The target is a DUF2283 domain-containing protein from bacteria, and the chain shown may be one domain of it. The binder is a nanobody of 115 residues.

Target sequence: MEAIEYDYIEEADILEIFFERGEATGAVPVAEHVTLRFRREDGRPLSLILENFTYLVQAIEPGPRSFPLTREEWPPELEDSIIKMLTTPPVNQFLKVLTYQESPQAGQAIPIVYVTNSRRFEDILAPAA

Starting binder sequence: QVQLVESGGGLVQAGGSLRLSCAASGFTLDFSLMAWYRQAPGKEREWVAAILDGNGRTKYADSVKGRFTISRDNAKNTVYLQMNSLKPEDTAVYYCYVSDTRKYWGQGTQVTVSA

Both chains are numbered sequentially as shown, not by an antibody scheme. Every structure and every outcome below is computed: each verdict reports how a structure prediction model sees the interface, and none comes from a laboratory measurement.

The site on the target is built mostly from strands, with loops at its edges and a short helical stretch at Glu11 and Ala12. It mixes two characters. Ile9, Ile14, Phe18, Ile49 and the run from Ala24 to Ala27 offer greasy or small surfaces, while Asp7, Glu11, Glu16, Glu23 and Glu51 make much of the rest acidic. Arg21 and Arg37 supply positive charge.

In the starting model, the binder's Phe31 lies against target residues Ala24 to Ala27, Leu33 against Ile49, and Leu52 against Ile14 and Glu51. Binder Arg57 pairs with Glu51, and framework residue Trp47 covers Ile9, Glu11 and Ala12. The third loop contributes mainly polar contacts. Each trial below is compared with the reference, the best design so far, which at first is the starting design.

## Trial 1: L33R, D53N and T101E

Three binder loops change together. In the reference, Leu33 packs against the target's Ile49, Asp53 hydrogen-bonds to Thr35, and Thr101 rests on Phe18 and Arg21. Following L33R, D53N and T101E, this binder is predicted to bind the target far less tightly, so the reference stays. Arg33 gains salt bridges with Asp7 and Glu16, but Asn53 and Glu101 have no steady contact with the target. Binder residues Thr28 and Arg57 also lose hydrogen bonds, to Glu23 and Thr35. A likely reason is that the new ion pairs do not repay the contacts given up, though the trial cannot divide the blame among the three replacements.

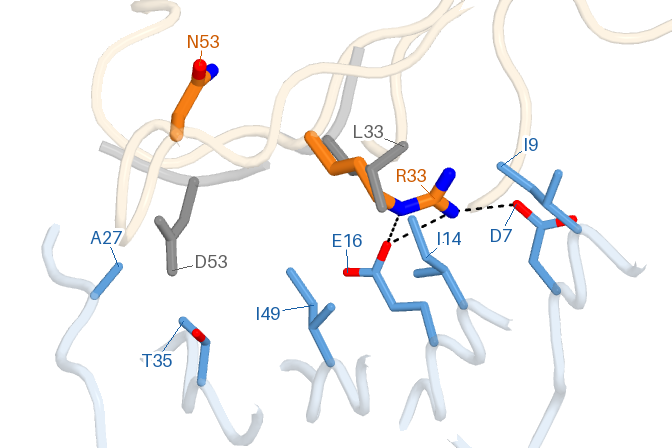
Close-up of L33R and D53N, with the old side chains in gray, the new ones in orange and target residues including Asp7, Glu16, Thr35 and Ile49 in blue. Here and below, any dashes link polar atoms that lie close in one sampled model; only those that persist from model to model count as bonds in the text.

## Trial 2: F31L, L33V and L52R

In the reference, the ring of Phe31 covers the target's Ala24, Thr25, Gly26 and Ala27, while its backbone hydrogen-bonds to Arg37. Leu33 touches Ile49, and Leu52 touches Ile14 and Glu51. For the variant carrying F31L, L33V and L52R, the predicted binding affinity declines sharply, and the reference is kept. Leu31 retains the backbone bond but packs only on Ala27. Val33 still meets Ile49. Arg52 leaves Ile14, packs on Ile49 and Glu51, and gains a salt bridge with Glu51 and a hydrogen bond to Thr35. The smaller, non-aromatic side chain at 31 probably covers too little surface, but its share of the loss is not isolated.

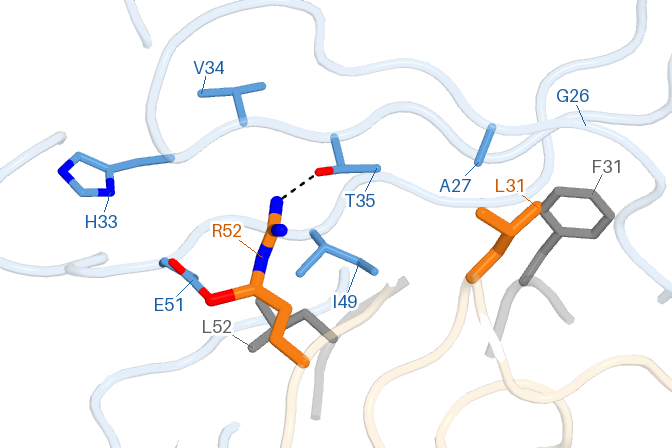
Close-up of F31L and L52R beside target residues including Gly26, Ala27, Thr35, Ile49 and Glu51.

## Trial 3: K59H

Lys59 sits in the second loop region. Its side chain hydrogen-bonds to the backbone of the target's Ala12 and to Asn52, and it packs along Ile14. Taken alone, K59H is predicted to help binding to the target, and it is carried forward into the reference. His59 gives up both hydrogen bonds and packs on Ile14 and Glu51 instead. Nearby, the binder's Leu52 moves its contact from Ile14 to Ile49. The flat aromatic ring may suit a patch where a greasy residue adjoins an acidic one, although the contacts alone do not show why this outweighs two lost hydrogen bonds.

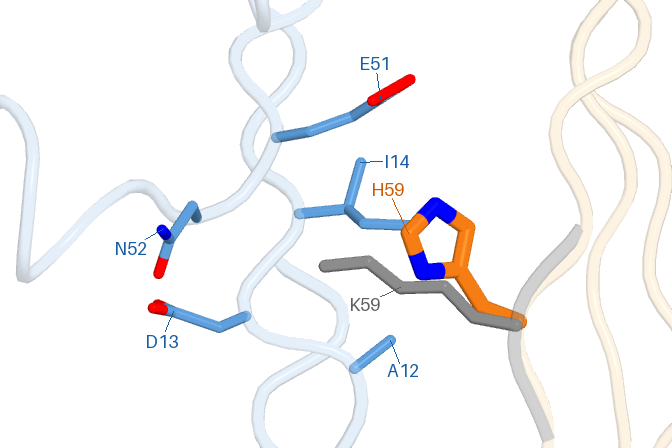
Close-up of K59H beside target residues Ala12, Asp13, Ile14, Glu51 and Asn52.

## Trial 4: F31Y, D100S and T101D

Phe31 still covers Ala24 to Ala27 of the target. Asp100 forms a salt bridge with Arg37, and Thr101 packs on Phe18 and Arg21, with a backbone hydrogen bond to Arg21. Following F31Y, D100S and T101D, this binder is predicted to bind about as tightly as the reference, which therefore stays. Tyr31 reproduces every contact of Phe31, Ser100 makes only slight contacts, and Asp101 moves to Gly22. Binder Thr28 exchanges its hydrogen bond to Glu23 for packing on the same residue. The preserved aromatic ring at 31 plausibly helps the variant tolerate the losses in the third loop.

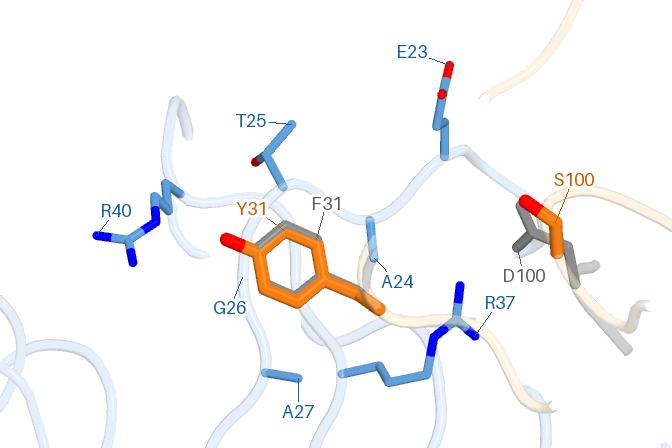
Close-up of F31Y and D100S beside target residues including Glu23, Ala24, Thr25, Ala27 and Arg37.

## Trial 5: G54P and S99F

Gly54, at the tip of the second loop, has no steady contact with the target. Ser99, in the third loop, hydrogen-bonds to Asp7 and Glu16. For the G54P and S99F variant, the predicted binding affinity improves, and both replacements enter the reference. Pro54 now packs on Ala27, Val28 and Pro29, while Phe99 spreads over Glu5, Tyr6, Asp7 and Phe18. Elsewhere, binder Asn55 gains a hydrogen bond to Glu73, and Lys103 loses its packing on Asp7. The likely reason is the added nonpolar surface, but the two changes arrive together and cannot be ranked.

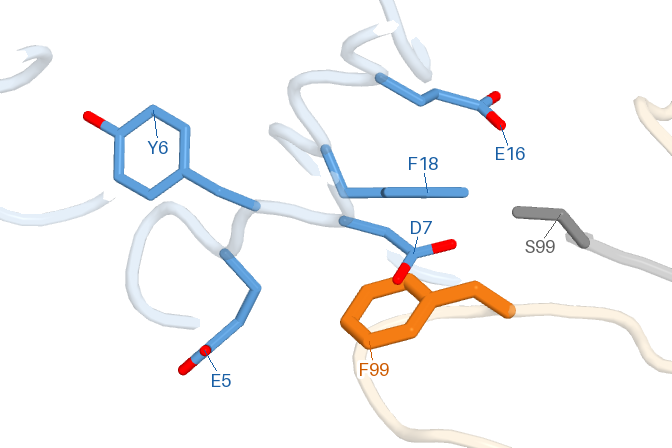
Close-up of S99F beside target residues Glu5, Tyr6, Asp7, Glu16 and Phe18.

## Trial 6: L33H

Leu33, in the first loop, packs against the target's Ile49. Considered by itself, L33H is predicted to hurt binding to the target badly, and the reference is unchanged. His33 still reaches Ile49 and adds packing on Arg37. The visible losses lie in the second loop, where Pro54 loses Val28 and Pro29, and Asn55 loses its hydrogen bond to Glu73. A polar ring is probably a poor substitute for a greasy side chain at this spot, but the contacts only partly account for so large a drop.

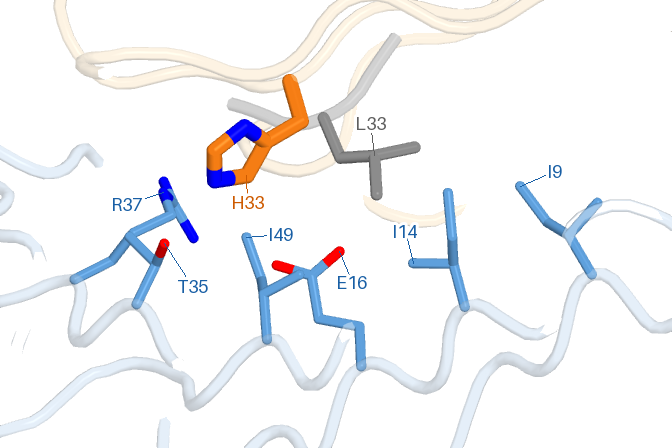
Close-up of L33H beside target residues including Ile14, Glu16, Arg37 and Ile49.

## Trial 7: L52I

Leu52 packs on the target's Ile49 and Glu51. Following L52I, this binder is predicted to bind as tightly as the reference, so the replacement is not carried forward. Ile52 keeps both contacts and adds Ile14, while binder Pro54 loses Pro29 and Asp100 loses Arg21. Leucine and isoleucine are alike in size and greasiness, which probably explains the small effect.

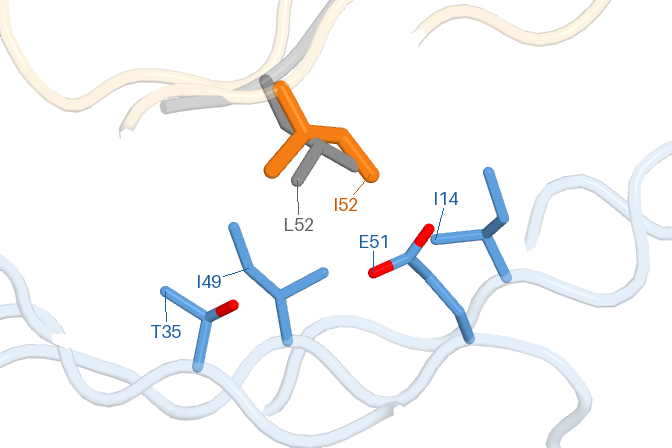
Close-up of L52I beside target residues Ile14, Thr35, Ile49 and Glu51.

## Trial 8: R57Q

Arg57 packs on the target's Glu51, forms a salt bridge with it, and hydrogen-bonds to Thr35. For the R57Q variant, the predicted binding affinity declines, and the reference stands. Gln57 still packs on Glu51 but loses the salt bridge and the bond to Thr35. In the third loop, Phe99 also loses Glu5 and Tyr6. The likely cause is charge: neutral glutamine cannot form an ion pair with an acidic residue.

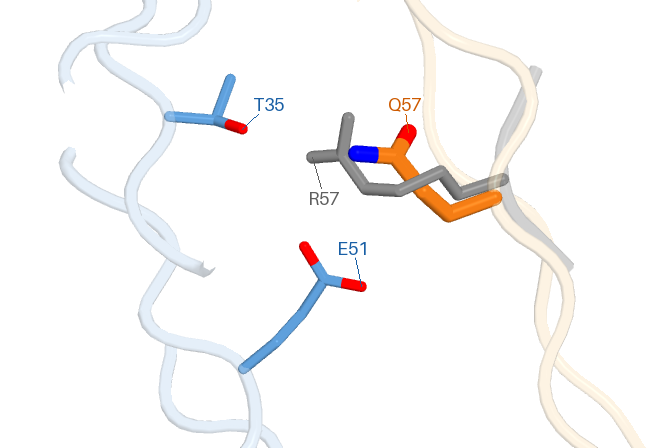
Close-up of R57Q beside target residues Thr35 and Glu51.

## Trial 9: F31W and D100W

Phe31 lies over Ala24 to Ala27 of the target, and its backbone bonds to Arg37. Asp100 now packs on Arg21. Together, F31W and D100W are predicted to hurt binding to the target, and neither is kept. Trp31 repeats the contacts of Phe31, whereas Trp100 only grazes Gly22 and Glu23. Binder Pro54 loses Val28 and Pro29, and Asn55 loses Glu73. The extra bulk may disturb the fit without earning new contact, but the pair does not show which tryptophan matters more.

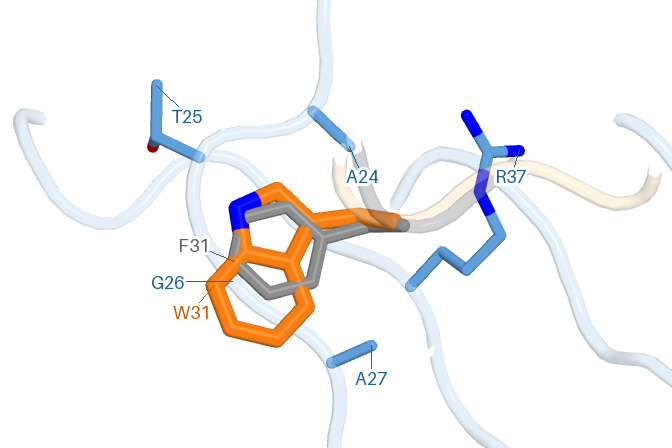
Close-up of F31W beside target residues Ala24, Thr25, Gly26, Ala27 and Arg37.

## Trial 10: P54V and D100G

Pro54 packs on the target's Ala27, Val28 and Pro29, and Asp100 packs on Arg21. Following P54V and D100G, this binder is predicted to bind about as tightly as the reference, which is retained. Val54 packs on Ala27 and Thr35, and Gly100 makes only slight contacts. Binder Asn55 switches its hydrogen bond from Glu73 to Glu51, Phe99 gains Ile9, and Thr28 loses its bond to Glu23. Valine probably serves at 54 because it too is compact and nonpolar.

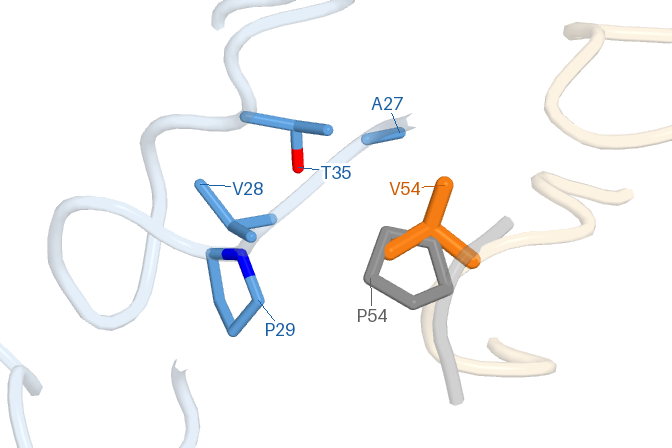
Close-up of P54V beside target residues Ala27, Val28, Pro29 and Thr35.

## Trial 11: L52I, G56D and T101W

Leu52 packs on the target's Ile49 and Glu51. Gly56 has no steady contact, and Thr101 packs on Phe18 and Arg21, with a hydrogen bond to Arg21. For the L52I, G56D and T101W variant, the predicted binding affinity improves, and all three replacements join the reference. Ile52 adds Ile14 to its contacts, and Asp56 still touches nothing steadily. Trp101 spreads across Ala3, Glu5, Phe18, Phe19, Glu20 and Arg21. Since L52I alone made little difference in trial 7, the large aromatic surface of Trp101 is the likeliest source of the gain, though an effect of Asp56 or of the combination is not excluded.

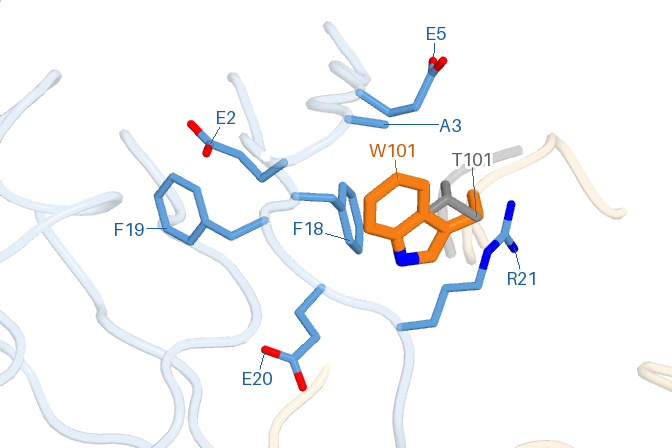
Close-up of T101W beside target residues including Ala3, Glu5, Phe18, Phe19 and Arg21.

## Trial 12: S32F and L33N

Ser32 makes only slight contact with the target's Arg37, while its neighbor Leu33 packs on Ile49. Taken together, S32F and L33N are predicted to hurt binding to the target, and the reference remains. Phe32 touches Glu23 and Arg37 only lightly, and Asn33 has just a weak hold on Glu16, Arg37 and Ile49. Binder Thr28 loses its hydrogen bond to Glu23, and Phe99 trades Glu5 for Ile9. Polar asparagine probably fails to replace leucine's greasy contact, though the effect of S32F is not separated.

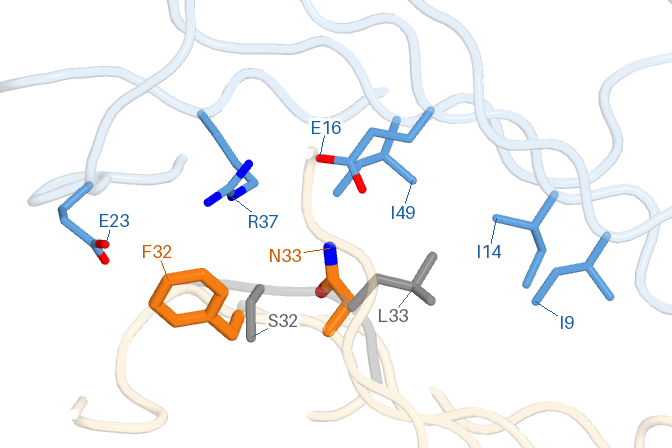
Close-up of S32F and L33N beside target residues including Glu16, Glu23, Arg37 and Ile49.

## Trial 13: S32T and L33V

The same two positions change again: Ser32, lightly touching the target's Arg37, and Leu33, packed on Ile49. Following S32T and L33V, this binder is predicted to bind as tightly as the reference, which stays in place. Thr32 has no steady contact, but Val33 still packs on Ile49. The one other recorded change is that binder Trp101 loses Ala3. Valine is smaller than leucine but equally nonpolar, which probably preserves what matters here.

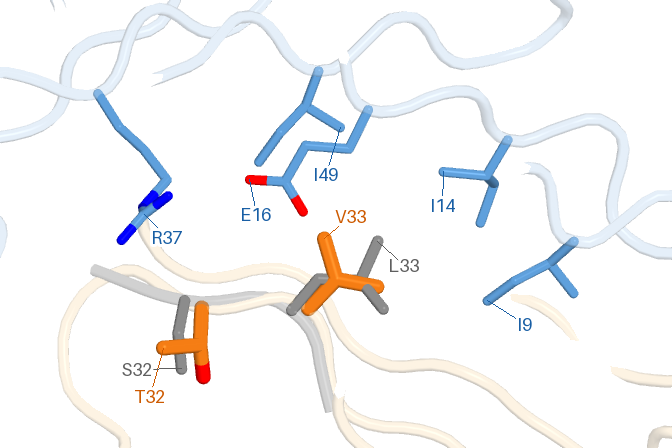
Close-up of S32T and L33V beside target residues including Ile14, Glu16, Arg37 and Ile49.

## Trial 14: F99S and W101S

Phe99 packs on the target's Glu5, Asp7 and Phe18, and Trp101 covers Ala3, Glu5, Phe18, Phe19, Glu20 and Arg21. For the F99S and W101S variant, the predicted binding affinity declines, and both aromatic residues stay in the reference. Ser99 hydrogen-bonds to Glu16, while Ser101 has no steady contact. Binder Thr28 gains a backbone hydrogen bond to Glu23, and Leu33 gains Ile14. These gains probably do not make up for the lost aromatic surface, whose two parts are not tested separately here.

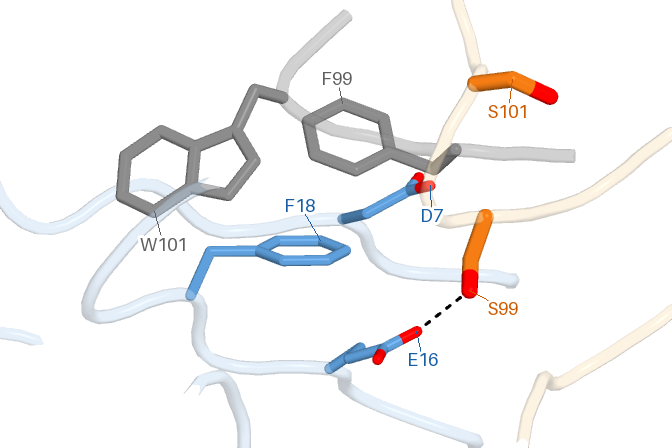
Close-up of F99S and W101S beside target residues Asp7, Glu16 and Phe18, with the old binder laid onto the new pose.

## Trial 15: L33E and A50P

Leu33 packs on the target's Ile49, and Ala50 lies lightly against Ile14. In combination, L33E and A50P are predicted to hurt binding to the target severely, and the reference holds. Glu33 still packs on Ile49 and forms a salt bridge with Arg37, but it also comes close to Glu16, which carries the same charge. Pro50 packs on Ile14. Binder His59 loses Glu51, and Phe99 loses Glu5. Repulsion between the two acids is a plausible reason, although A50P may contribute.

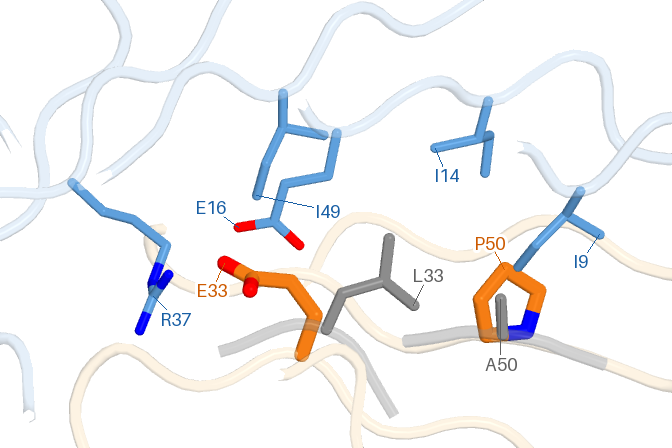
Close-up of L33E and A50P beside target residues including Ile14, Glu16, Arg37 and Ile49.

## Trial 16: F31W, P54S and Y97F

Phe31 covers Ala24 to Ala27 of the target, Pro54 packs on Ala27 and Val28, and Tyr97 both packs on Asp7 and hydrogen-bonds to it. Following F31W, P54S and Y97F, this binder is predicted to bind less tightly, and the reference is not replaced. Trp31 keeps the contacts of Phe31, but Ser54 and Phe97 are left with only slight ones. Leu33 loses Ile49 and Ile52 loses Ile14, while Lys103 gains a salt bridge with Asp7. The missing hydroxyl at 97 and the smaller, polar residue at 54 may both matter, but the trial does not separate them.

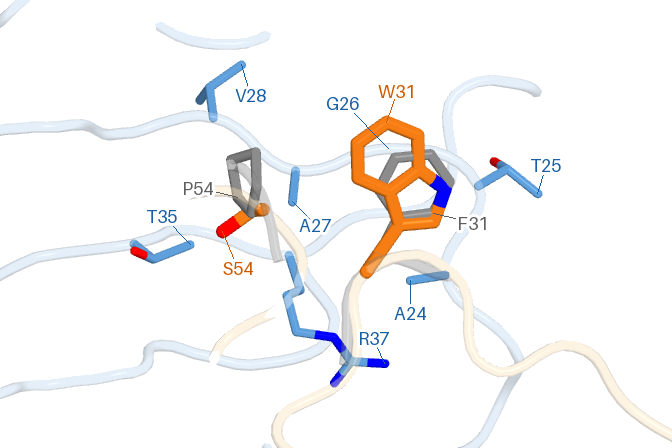
Close-up of F31W and P54S beside target residues including Ala24, Ala27, Val28, Thr35 and Arg37.

## The best design and what this target wants

The best design overall is the one from trial 11. It carries K59H, G54P, S99F, L52I, G56D and T101W, and it is predicted to bind far more tightly than the starting design, through an interface the model places with confidence.

Final binder sequence: QVQLVESGGGLVQAGGSLRLSCAASGFTLDFSLMAWYRQAPGKEREWVAAIIDPNDRTHYADSVKGRFTISRDNAKNTVYLQMNSLKPEDTAVYYCYVFDWRKYWGQGTQVTVSA

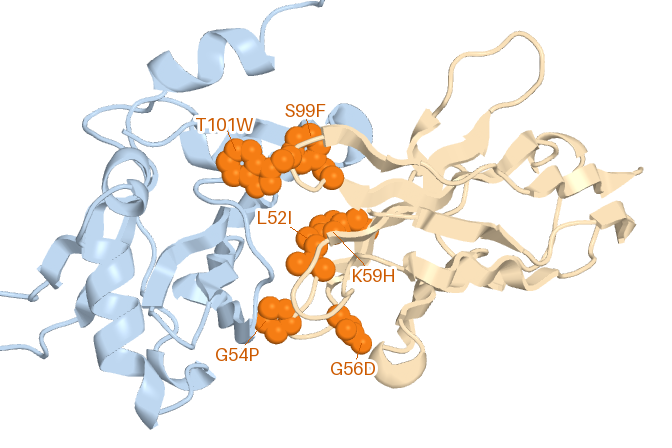
The whole final complex, with the target in pale blue, the binder in pale orange and the side chains that differ from the start as orange spheres.

The predictions favor a binder that lays nonpolar and aromatic side chains over the greasy parts of this site and keeps a few well-placed polar contacts around them.

Position 33 gives the clearest lesson. Facing Ile49, it wants a nonpolar side chain: leucine serves, and valine appears to be tolerated. Histidine alone is strongly disfavored, and arginine, asparagine and glutamate each appear in variants that fare worse. New salt bridges at this position do not rescue them.

Position 31 wants an aromatic ring over Ala24 to Ala27. Phenylalanine serves, and tyrosine appears in a variant that holds steady. Tryptophan and leucine appear only in weaker combinations, so the case against them is less certain. Position 52 accepts leucine or isoleucine, while arginine there is tested only within a failing trio.

Position 57 should keep its positive charge opposite Glu51, and position 59 favors histidine over lysine. At 54, proline or valine seems suitable and serine doubtful. Tyr97 is best kept for its contacts with Asp7, although its loss was never tested alone.

In the third loop, Phe99 and Trp101 are favored as a pair that covers Phe18 and its surroundings. Position 100 looks more permissive, since serine and glycine both appear in variants that hold steady, but a bulky tryptophan there is a risk. Framework Trp47 also makes broad contact, but no trial changes it, so its importance remains an inference.

The main things to avoid are polar or charged replacements at 33, loss of the positive charge at 57, and loss of the aromatic surface at 99 and 101 together. A new hydrogen bond or salt bridge is not enough by itself to recommend a replacement; what it displaces matters as much.